Side-chain substitutions in a nanobody directed at a redoxin

A glutamate, projecting from a helix beside a tryptophan, was the most distinctive residue of the site examined here. The target was a redoxin domain-containing protein from Alphaproteobacteria, and the binder was a nanobody of 123 residues. All structures and changes in binding described below were computational predictions, not experimental observations.

Target sequence: MKNTPALSELLDECRDSTPEWTPVYDAFVAKLRRGAVAENAPKVGERFLDFAIPDALGRYRSLTELVSDGPIVLSFNRGGWCPFCHGELSAWGERVDALAAAGGRFVTITGEVGGRAERLRDLIGPDASILCDIDHGLALSVGLAFHCDADLQQRYRACGLDLADIYGGPGWILPVPATFVIDREQTVRFAFADPDFRVRAEPDDVIAVVAGLG

Starting nanobody sequence: EVQLLESGGGEVQPGGSLRLSCAASGFTFDRYIYSWYRQAPGKQREWVSTIGLDGYAMYAESVKGRFTISRDNAKNTLYLQMSSLRAEDTAVYYCARRPAFEDFGGPPFKKVWGQGTLVTVKP

Predicted starting complex, target first:
């Protein structure tokens, strides 16, 4: 058997390893759903918002440039601090050659500062395309960002997580993790954005979409 | 040689109290998050309490109001003060060291466990 494990299996293990967080996260996710967070995120058939944001080495990259050689998988993540994002980015790292063979390219976006974005190469691989979303401006513009309430802030700080330090700027803003396939015409061909950050699109399903574009 | 050593278990009457200790060695104690778990005979290990870096505590519903978790960073020791003990609290109690968020090494999240200390609540 040459298939790698499904990402959902890895993320279930991650969730089960910290059961004290499950009711906290369930309540938090329910709050995001009541607030319709991410309901206005890009949908299949829409043109993705143009952007130009720096990569992890400080070079500005435009969406037009990124799709010029074929479709991209555009992945918004919370950062390497998040064990679910860690698992997701590792799963993509195991599949970047398969994505390339399908004609696509993986691009990830993080709000992390202080050299943290560049560390994502350890998960994805040396040729990773990593973009830095300054103050979560792009995530905000596409309907993925929200402000963490005081309770979540206190709980994260108690566990050694200071998002204001990790992201800089105003702090305590998080993106809903999201996966899009964007073709050469900047049209969204796949969209996954669930307020439950413990659930992610399966990379193999996303790669199949890219392969179907030809 | 990372080690956690629980102590303070024993027999106690219903309604009684015990204080468990977990002595840590071989690492920088104040950089980690700590939890207590327990396992009754024939049951799955269940989470009891967690204490964060700044002392913020979380508790399982079954022990809220009766158990208090604390940490003494100067003594490299984690504590569980148990009061109003009931028969269903009978279990082997384990302490566990957990990395803070930025120190995650990826899934599965790794814990370091102690060897456990037995608490028996008897009539």
């Amino acid at each position: 058997m040459k298939n790698t494990p499904a990402l959902s299996e890895l993320l279930d293990e991650c969730r089960d390893s910290t059961p004290e967080w499950t009711p906290v996260y369930d309540a938090f996710v329910a709050k995001l759903r009541r607030g319709a967070v991410a309901e206005n995120a890009p949908k299949v058939g829409e043109r993705f918002l143009d952007f130009a944001i720096p990569d992890a080495l400080g070079r500005y990259r435009s969406l037009t440039e990124l799709v010029s050689d074929g479709p991209i998988v555009l992945s918004f993540n919370r950062g390497g601090w998040c064990p679910f994002c860690h698992g997701e980015l590792s799963a993509w790292g195991e599949r970047v050659d398969a994505l390339a063979a399908a004609g696509g390219r993986f691009v990830t976006i993080t709000g992390e500062v202080g050299g943290r974005a560049e560390r994502l190469r350890d998960l994805i691989g040396p040729d990773a395309s990593i973009l830095c979303d300054i103050d979560h401006g792009l995530a905000l513009s596409v309907g993925l960002a929200f402000h963490c309430d005081a309770d979540l802030q206190q709980r994260y700080r108690a566990c050694g997580l200071d998002l204001a330090d990790i992201y800089g700027g105003p702090g305590w803003i998080l993106p809903v993790p999201a996966t899009f396939v964007i073709d050469r015409e900047q049209t969204v061909r796949f969209a996954f954005a669930d307020p439950d950050f413990r659930v992610r699109a399966e990379p193999d399903d996303v790669i199949a979409v890219v392969a179907g574009l030809g | 040689e990372v080690q956690l050593l629980e102590s303070g278990g024993g027999e106690v009457q219903p309604g009684g109290s015990l204080r468990l200790s977990c002595a840590a060695s071989g690492f920088t104690f104040d950089r980690y998050i700590y939890s207590w778990y327990r396992q009754a005979p024939g049951k799955q290990r269940e989470w009891v309490s967690t204490i964060g870096l700044d002392g913020y505590a979380m508790y399982a519903e079954s022990v809220k109001g009766r158990f208090t978790i604390s940490r003494d960073n100067a003594k490299n020791t984690l504590y569980l003060q148990m009061s109003s003990l009931r028969a269903e609290d009978t279990a082997v109690y384990y302490c566990a060291r957990r990395p803070a968020f930025e120190d995650f090494g990826g899934p599965p999240f790794k814990k370091v466990w102690g060897q456990g200390t037995l608490v028996t609540v008897k009539p």

Residues were numbered sequentially along each chain, not by an antibody scheme. In the starting complex, the target's glutamate, Glu20, met the binder's Trp47, Thr50 and Arg98. The binder's second complementarity-determining region (CDR2) lay against the target helix bearing Ala158, while CDR3 placed Phe101 among the target's Trp21, Trp81 and Cys159. A script chose the substitutions, and each mutant was built from, and compared with, the best design so far.

(1) The predicted effect of L53V on binding was to reduce it. Leu53, in CDR2, had rested against the target's Gly160 and shared a main-chain hydrogen bond with its Ala158. The mutant could not be placed reliably, but a shorter side chain that branches close to the backbone may have suited this helix end less well. Leucine was retained.

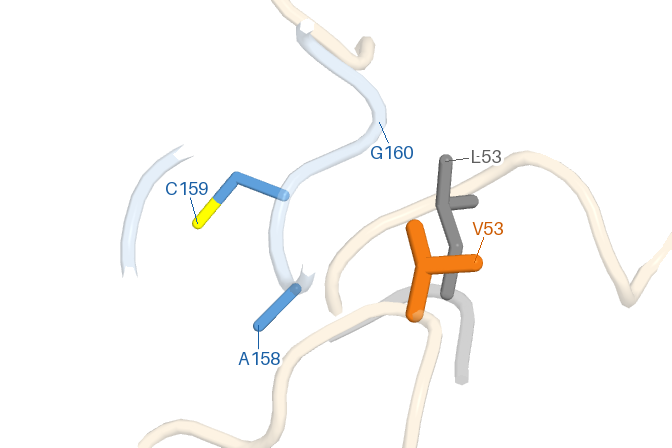
The L53V substitution, with the old side chain in gray, the new one in orange, and target residues Ala158, Cys159 and Gly160 in blue. Only one of the repeated predictions is pictured each time, with dashes for its possible hydrogen bonds; some don't hold up in repeat predictions, and the text doesn't count them.

(2) According to the model, T50V probably lowered affinity for the target. Thr50 of CDR2 had formed a hydrogen bond with the target's Glu20. Valine has nearly the same shape but no hydroxyl, so the carboxylate presumably lost a polar partner, although no dependable structure of the mutant was obtained. Threonine stayed.

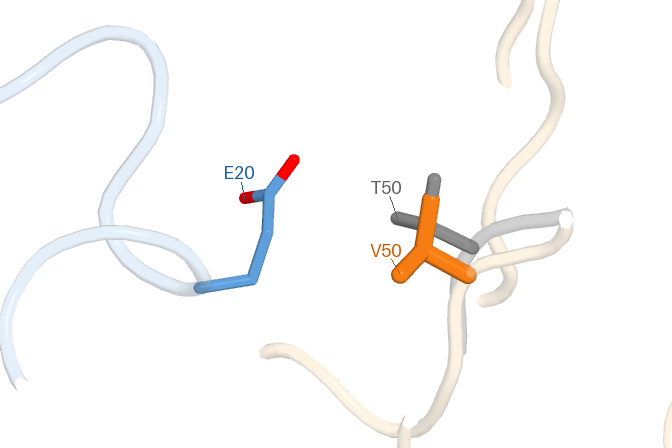
The T50V substitution beside the target's Glu20.

(3) Relative to the best design so far, G52N with R98K weakened the modelled association. The binder's Gly52 had only grazed the target's Ala158, whereas Arg98 of CDR3 had lain against the target's Thr18 and formed a salt bridge with Glu20. Lysine keeps the charge but has less reach, and asparagine adds bulk where there was none. With the mutant's position uncertain, neither explanation could be preferred, and both substitutions were dropped.

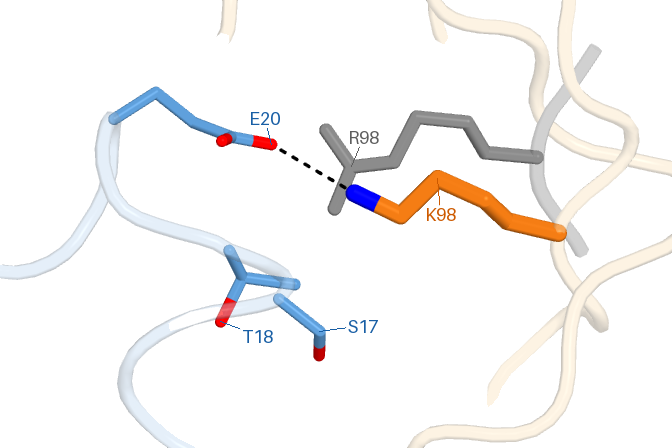
The R98K substitution with target residues Ser17, Thr18 and Glu20.

(4) As far as predicted binding went, G52K was detrimental. Glycine had allowed CDR2 to pass close to the target's Ala158. A lysine there might crowd that helix or be repelled by the target's nearby Arg155, but the model settled on no clear arrangement. Gly52 was kept in the binder.

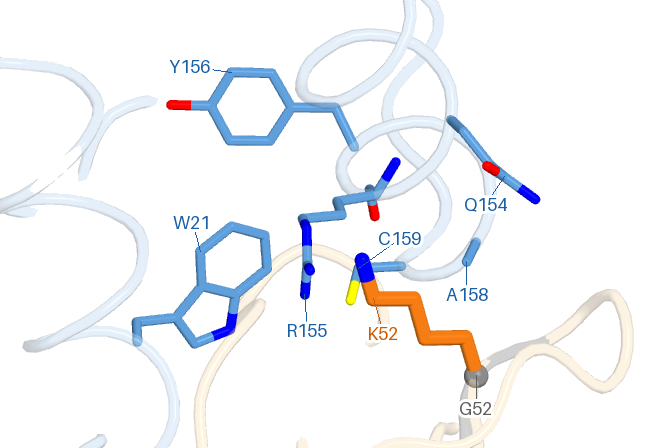
The G52K mutant laid onto the earlier design's pose, near target residues Trp21, Arg155, Ala158 and Cys159.

(5) What P107S and P108I together did to computed binding was to improve it. In CDR3, Pro107 had scarcely reached the target's His86, and Pro108 had made no lasting contact. Ser107 found no steady partner, but Ile108 settled against the target's Thr18 and Pro83. Elsewhere, the binder's Asp103 gained salt bridges to the target's Arg116 and Arg119, and the binder's Phe104 met His86. Removing two prolines may have let the loop rearrange while adding a hydrophobic contact. Their separate contributions were unknown, and both substitutions were carried forward.

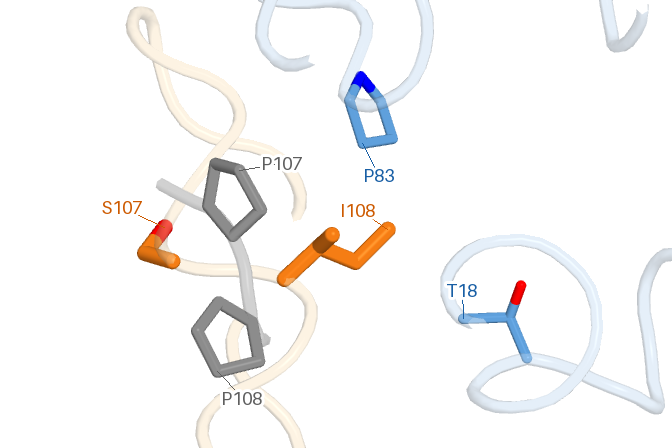
The P107S and P108I substitutions, with the old binder laid onto the new pose, beside target residues Thr18 and Pro83.

(6) The model indicated that M58I with R98L probably lowered affinity by a large margin. The binder's Met58 and Arg98 had both engaged the target's Glu20, the first by close packing and the second through its salt bridge. Leucine cannot pair with a carboxylate, which offered a plausible cause, though the mutant yielded no trustworthy complex and isoleucine may have contributed. The pair was discarded.

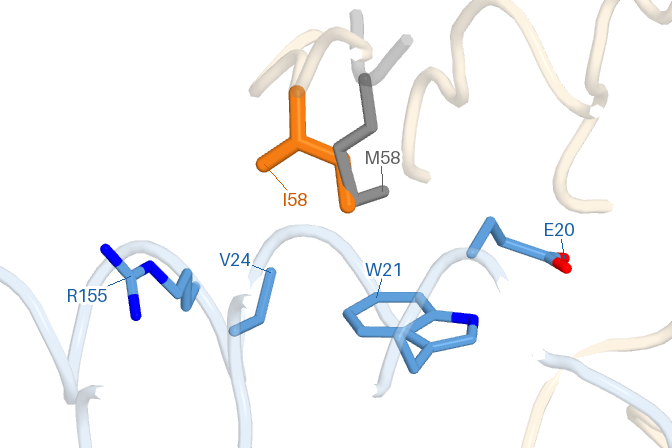
The M58I substitution with target residues Glu20, Trp21, Val24 and Arg155.

(7) Compared with the best design so far, D54E with G105Y weakened the predicted association. The binder's Asp54 had touched the target's Ala158, a contact that the longer glutamate did not maintain. Gly105 of CDR3 had shared a main-chain hydrogen bond with the target's Gly80; tyrosine instead lay against the target's Gly80 and Arg119 and bonded to the backbone of the latter. The binder's Asp103 lost both salt bridges, while its Glu102 paired with the target's Arg116 but approached the like-charged Asp165. The new contacts apparently did not repay those lost, and neither substitution was kept.

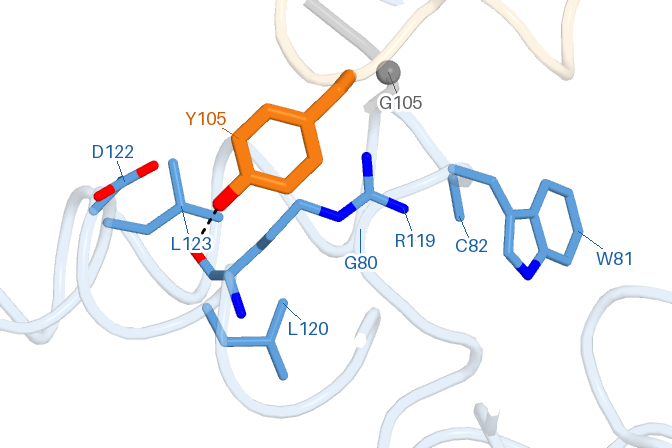
The G105Y substitution among target residues including Gly80, Trp81 and Arg119.

(8) For binding to the target, A100G with F101Y was predicted to be detrimental. The binder's Ala100 had made only glancing contact, but Phe101 had nestled among the target's Trp21, Tyr156, Cys159 and Leu161, its backbone hydrogen-bonded to that of Cys159. A hydroxyl may be unwelcome in such apolar surroundings, or glycine may have loosened the loop. No reliable geometry emerged to distinguish these ideas, and the mutant was set aside.

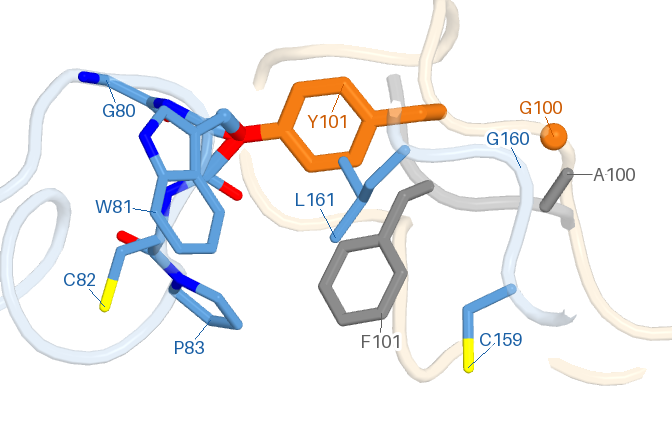
The A100G and F101Y substitutions near target residues Trp81, Pro83, Cys159 and Leu161.

(9) The expected effect of Y56A with F109Y was to reduce binding. Tyr56 of CDR2 had covered the target's Gln154 and Arg155, hydrogen-bonding to the arginine, and Phe109 of CDR3 had lain against the target's Cys14 and Ser17. Alanine could replace neither the ring nor the hydroxyl of tyrosine. The mutant's placement was unresolved, however, and a cost from F109Y could not be excluded. Both original residues remained.

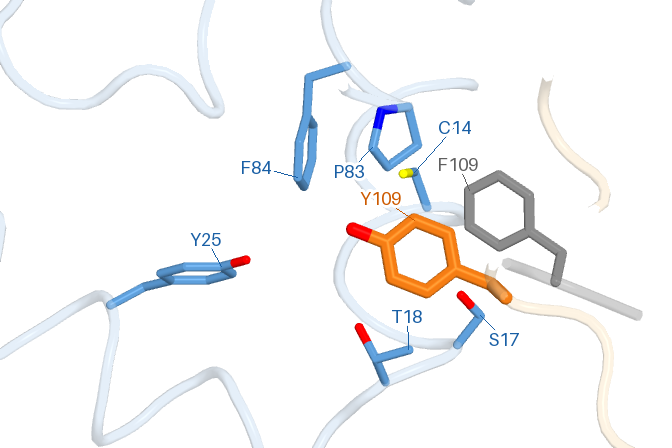
The F109Y substitution with target residues including Cys14, Ser17, Thr18 and Pro83.

(10) By the model's estimate, M58F probably raised affinity greatly. Where the binder's methionine had engaged the target's Glu20, phenylalanine also reached the target's Trp21, Val24, Arg155 and Cys159. The broad ring appeared to fill a space between two helices, burying apolar surface on both. The binder's Arg98 also regained the target's Thr18, although Asp103 of CDR3 lost its bridge to Arg119. As the only substitution, M58F could be credited with the gain, and it was carried forward.

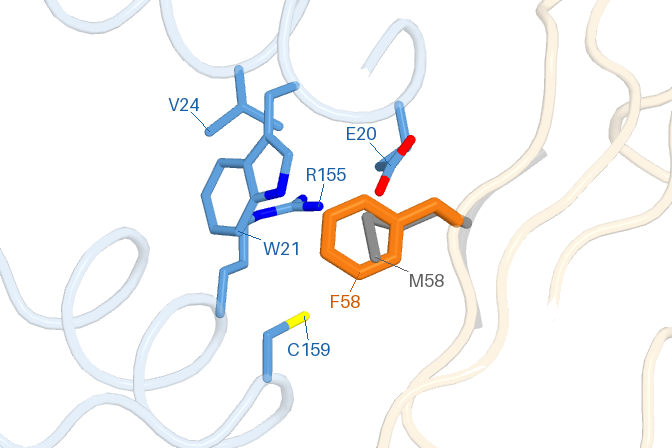
The M58F substitution with target residues Glu20, Trp21, Val24, Arg155 and Cys159.

(11) Against the best design so far, F104L with I108P weakened the computed association. The binder's Phe104 had spread across the target's Gly80, His86, Arg119, Leu120, Asp122 and Leu123, whereas leucine lay against Pro83 instead. The binder's restored Pro108 still touched the target's Pro83 and added Cys14, but Gly105 of CDR3 lost its main-chain bond to Gly80. The loop seemed to have slipped from its seat, and the pair was rejected.

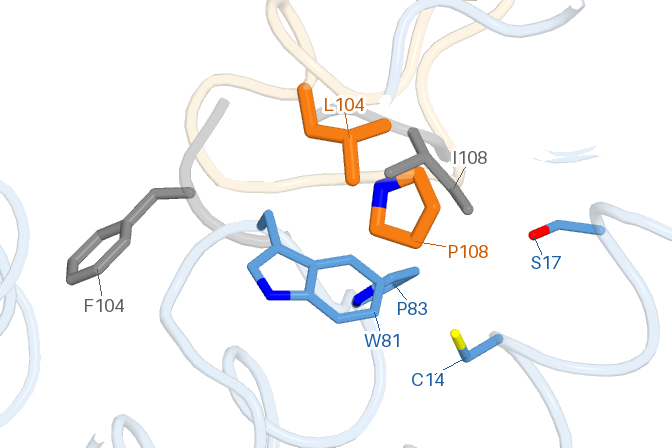
The F104L and I108P substitutions, with the old binder laid onto the new pose, near target residues Cys14, Ser17, Trp81 and Pro83.

(12) In terms of predicted binding, I33T with Y56T was strongly detrimental. Ile33 of CDR1 had contacted the target's Cys159, and the binder's Tyr56 had lain along Gln154, Arg155 and Ala158 of the same target helix. Two small polar residues would be expected to cover that helix poorly, although the model offered no firm structure to confirm this. Neither was adopted.

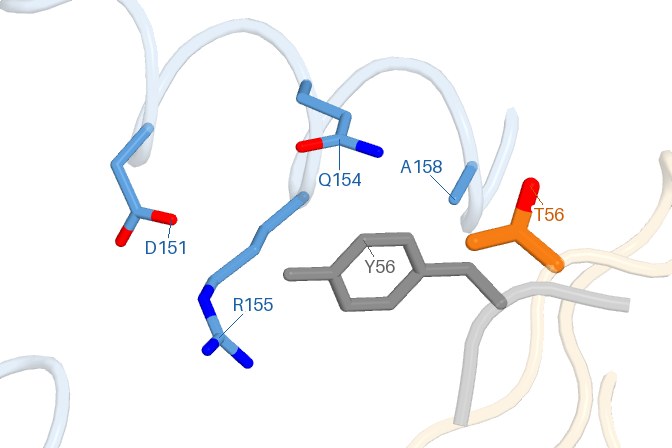
The Y56T substitution beside target residues Asp151, Gln154, Arg155 and Ala158.

(13) What R98E with G106S did to modelled binding was to reduce it sharply. The binder's Gly106 had merely brushed the target's His86, while R98E replaced the salt-bridge partner of the target's Glu20 with another negative charge. Repulsion was the likelier cause, but it remained an inference, since the substitutions came together and no convincing complex was found. The best design so far was unchanged.

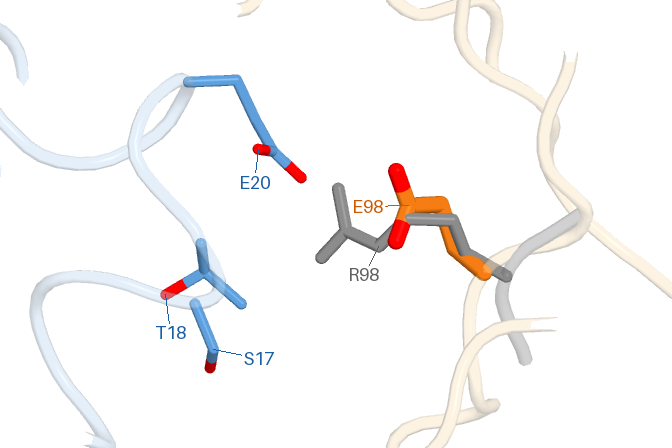
The R98E substitution with target residues Ser17, Thr18 and Glu20.

(14) According to the model, G52W with F58Y probably lowered affinity severely. The binder's new Trp52 contacted the target's Glu20, Trp21, Arg155, Ala158 and Cys159, largely the surface that its Phe58 had occupied, while Tyr58 was left against the target's Glu20 and Pro23. The binder's Leu53 lost its backbone bond to Ala158, and its Tyr56 lost Gln154 and Ala158. The two new rings seemed to compete for one space, disturbing CDR2, and both were abandoned.

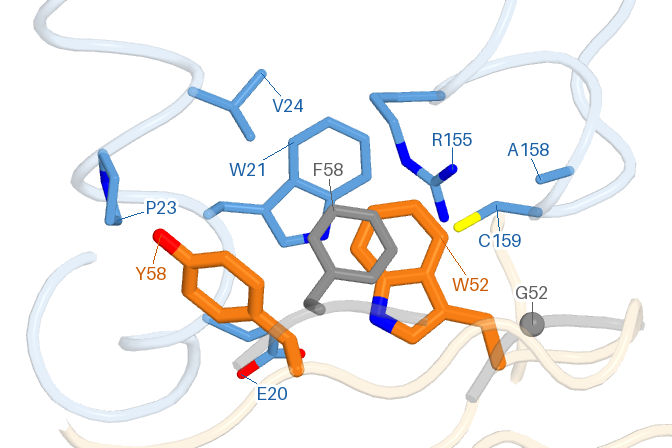
The G52W and F58Y substitutions among target residues including Glu20, Trp21, Pro23 and Arg155.

(15) Relative to the best design so far, F104L with I108D weakened the predicted association. In place of the broad contacts of the binder's Phe104, leucine only skimmed the target's Trp81, and aspartate gave up isoleucine's contact with the target's Pro83. The main-chain bond between the binder's Gly105 and the target's Gly80 again disappeared. A charged group is a poor match for a proline ring, but either substitution could have been responsible, and neither was retained.

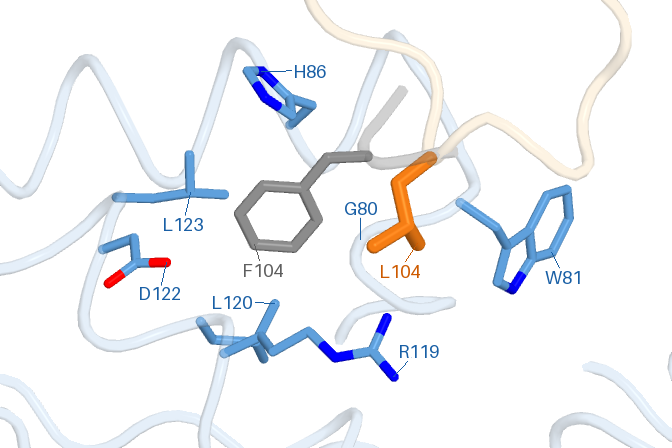
The F104L substitution near target residues including Gly80, Trp81, His86 and Arg119.

(16) As far as computed binding was concerned, F101R with F104L was detrimental. The binder's Arg101 preserved the backbone bond to the target's Cys159 but none of phenylalanine's hydrophobic packing, and Leu104 again shifted to the target's Pro83. The binder's Phe58 also lost the target's Trp21 and Cys159, hinting that its seating depended on CDR3. A salt bridge gained between the binder's Glu102 and the target's Arg116 apparently did not compensate, and the mutant was dropped.

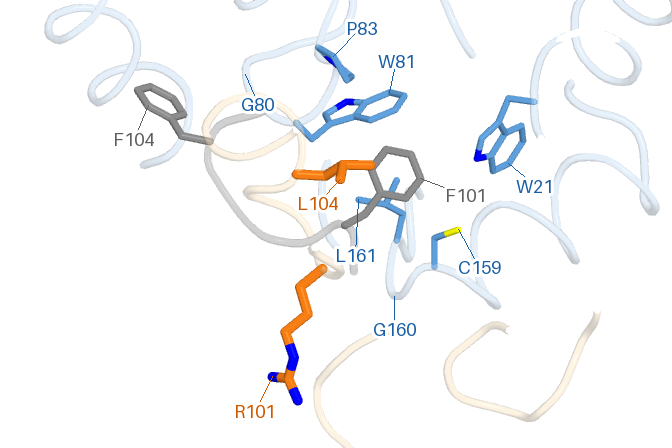
The F101R and F104L substitutions with target residues including Trp21, Trp81, Pro83 and Cys159.

(17) The predicted effect of Y56R with F101E was a large reduction in binding. The nanobody adopted a different orientation. Its Arg56 left the helix that tyrosine had covered and paired with the target's Asp162 and Asp165, while its Glu101 bridged to the target's Arg116 but lay near the negative Asp165. New salt bridges seemed a poor exchange for two aromatic contacts, and the pair was not taken further.

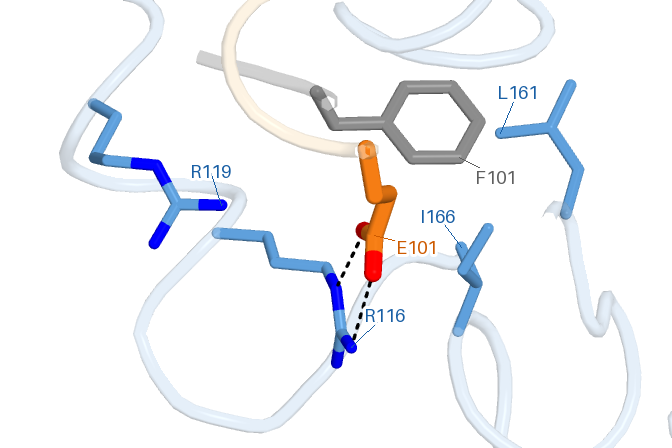
The F101E substitution, with the old binder laid onto the new pose, near target residues Arg116, Arg119, Leu161 and Ile166.

(18) The model suggested that E102N with F109L probably increased affinity. The binder's Glu102 had lacked a steady partner, and asparagine only lightly touched the target's Trp81. The binder's Leu109 kept phenylalanine's contacts with the target's Cys14, Ser17 and Pro83. Asp103 of CDR3 recovered its salt bridge to the target's Arg119, although the binder's Arg98 and Phe104 each lost some packing. Removing a neighbouring negative charge may have helped Asp103, but these mixed changes did not clearly explain the gain. Both substitutions were kept.

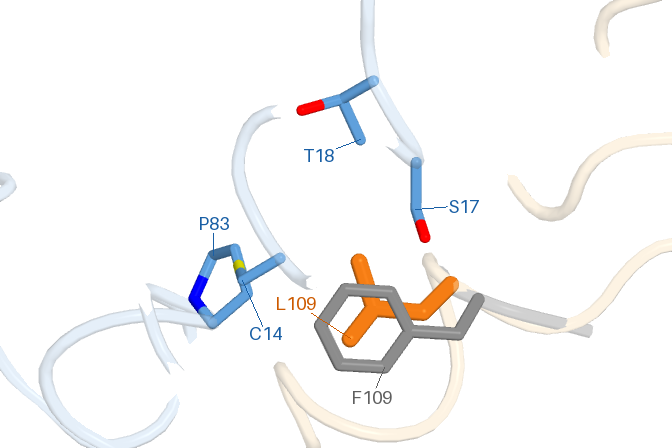
The F109L substitution with target residues Cys14, Ser17, Thr18 and Pro83.

The best design overall carried M58F, E102N, P107S, P108I and F109L. It was predicted to bind far better than the starting nanobody, and its interface was modelled with confidence.

Final nanobody sequence: EVQLLESGGGEVQPGGSLRLSCAASGFTFDRYIYSWYRQAPGKQREWVSTIGLDGYAFYAESVKGRFTISRDNAKNTLYLQMSSLRAEDTAVYYCARRPAFNDFGGSILKKVWGQGTLVTVKP

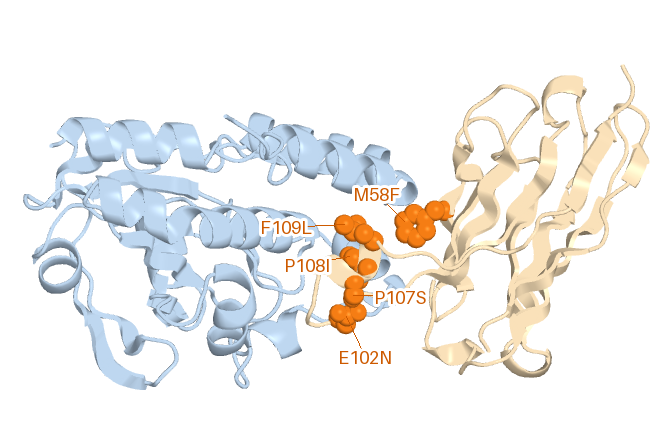
The whole final complex, with the target in pale blue, the binder in pale orange, and side chains that differ from the start as orange spheres.

Taken together, the predictions favoured a binder that presented aromatic rings to the surface around the target's Trp21 and Cys159. The clearest evidence was for phenylalanine at binder position 58. Phe101 and Tyr56 completed this patch of the binder, supported by Ile33, although these were altered only in double mutants. Around the target's Glu20, the preferred binder residues were a hydroxyl-bearing threonine at position 50 and a positively charged arginine at 98. In CDR3, the favoured arrangement set Asp103 against the target's Arg116 and Arg119, kept phenylalanine at 104 and glycine at 105, and placed aliphatic side chains at 108 and 109 against the target's Pro83.

The predictions disfavoured every side chain tried in place of the binder's Gly52, as well as valine at 50 or 53 and all mutants that replaced Tyr56, Arg98, Phe101 or Phe104. Loss of the main-chain hydrogen bonds to the target's Gly80 or Ala158 also accompanied weaker predicted binding, and new salt bridges did not rescue mutants that gave up aromatic packing.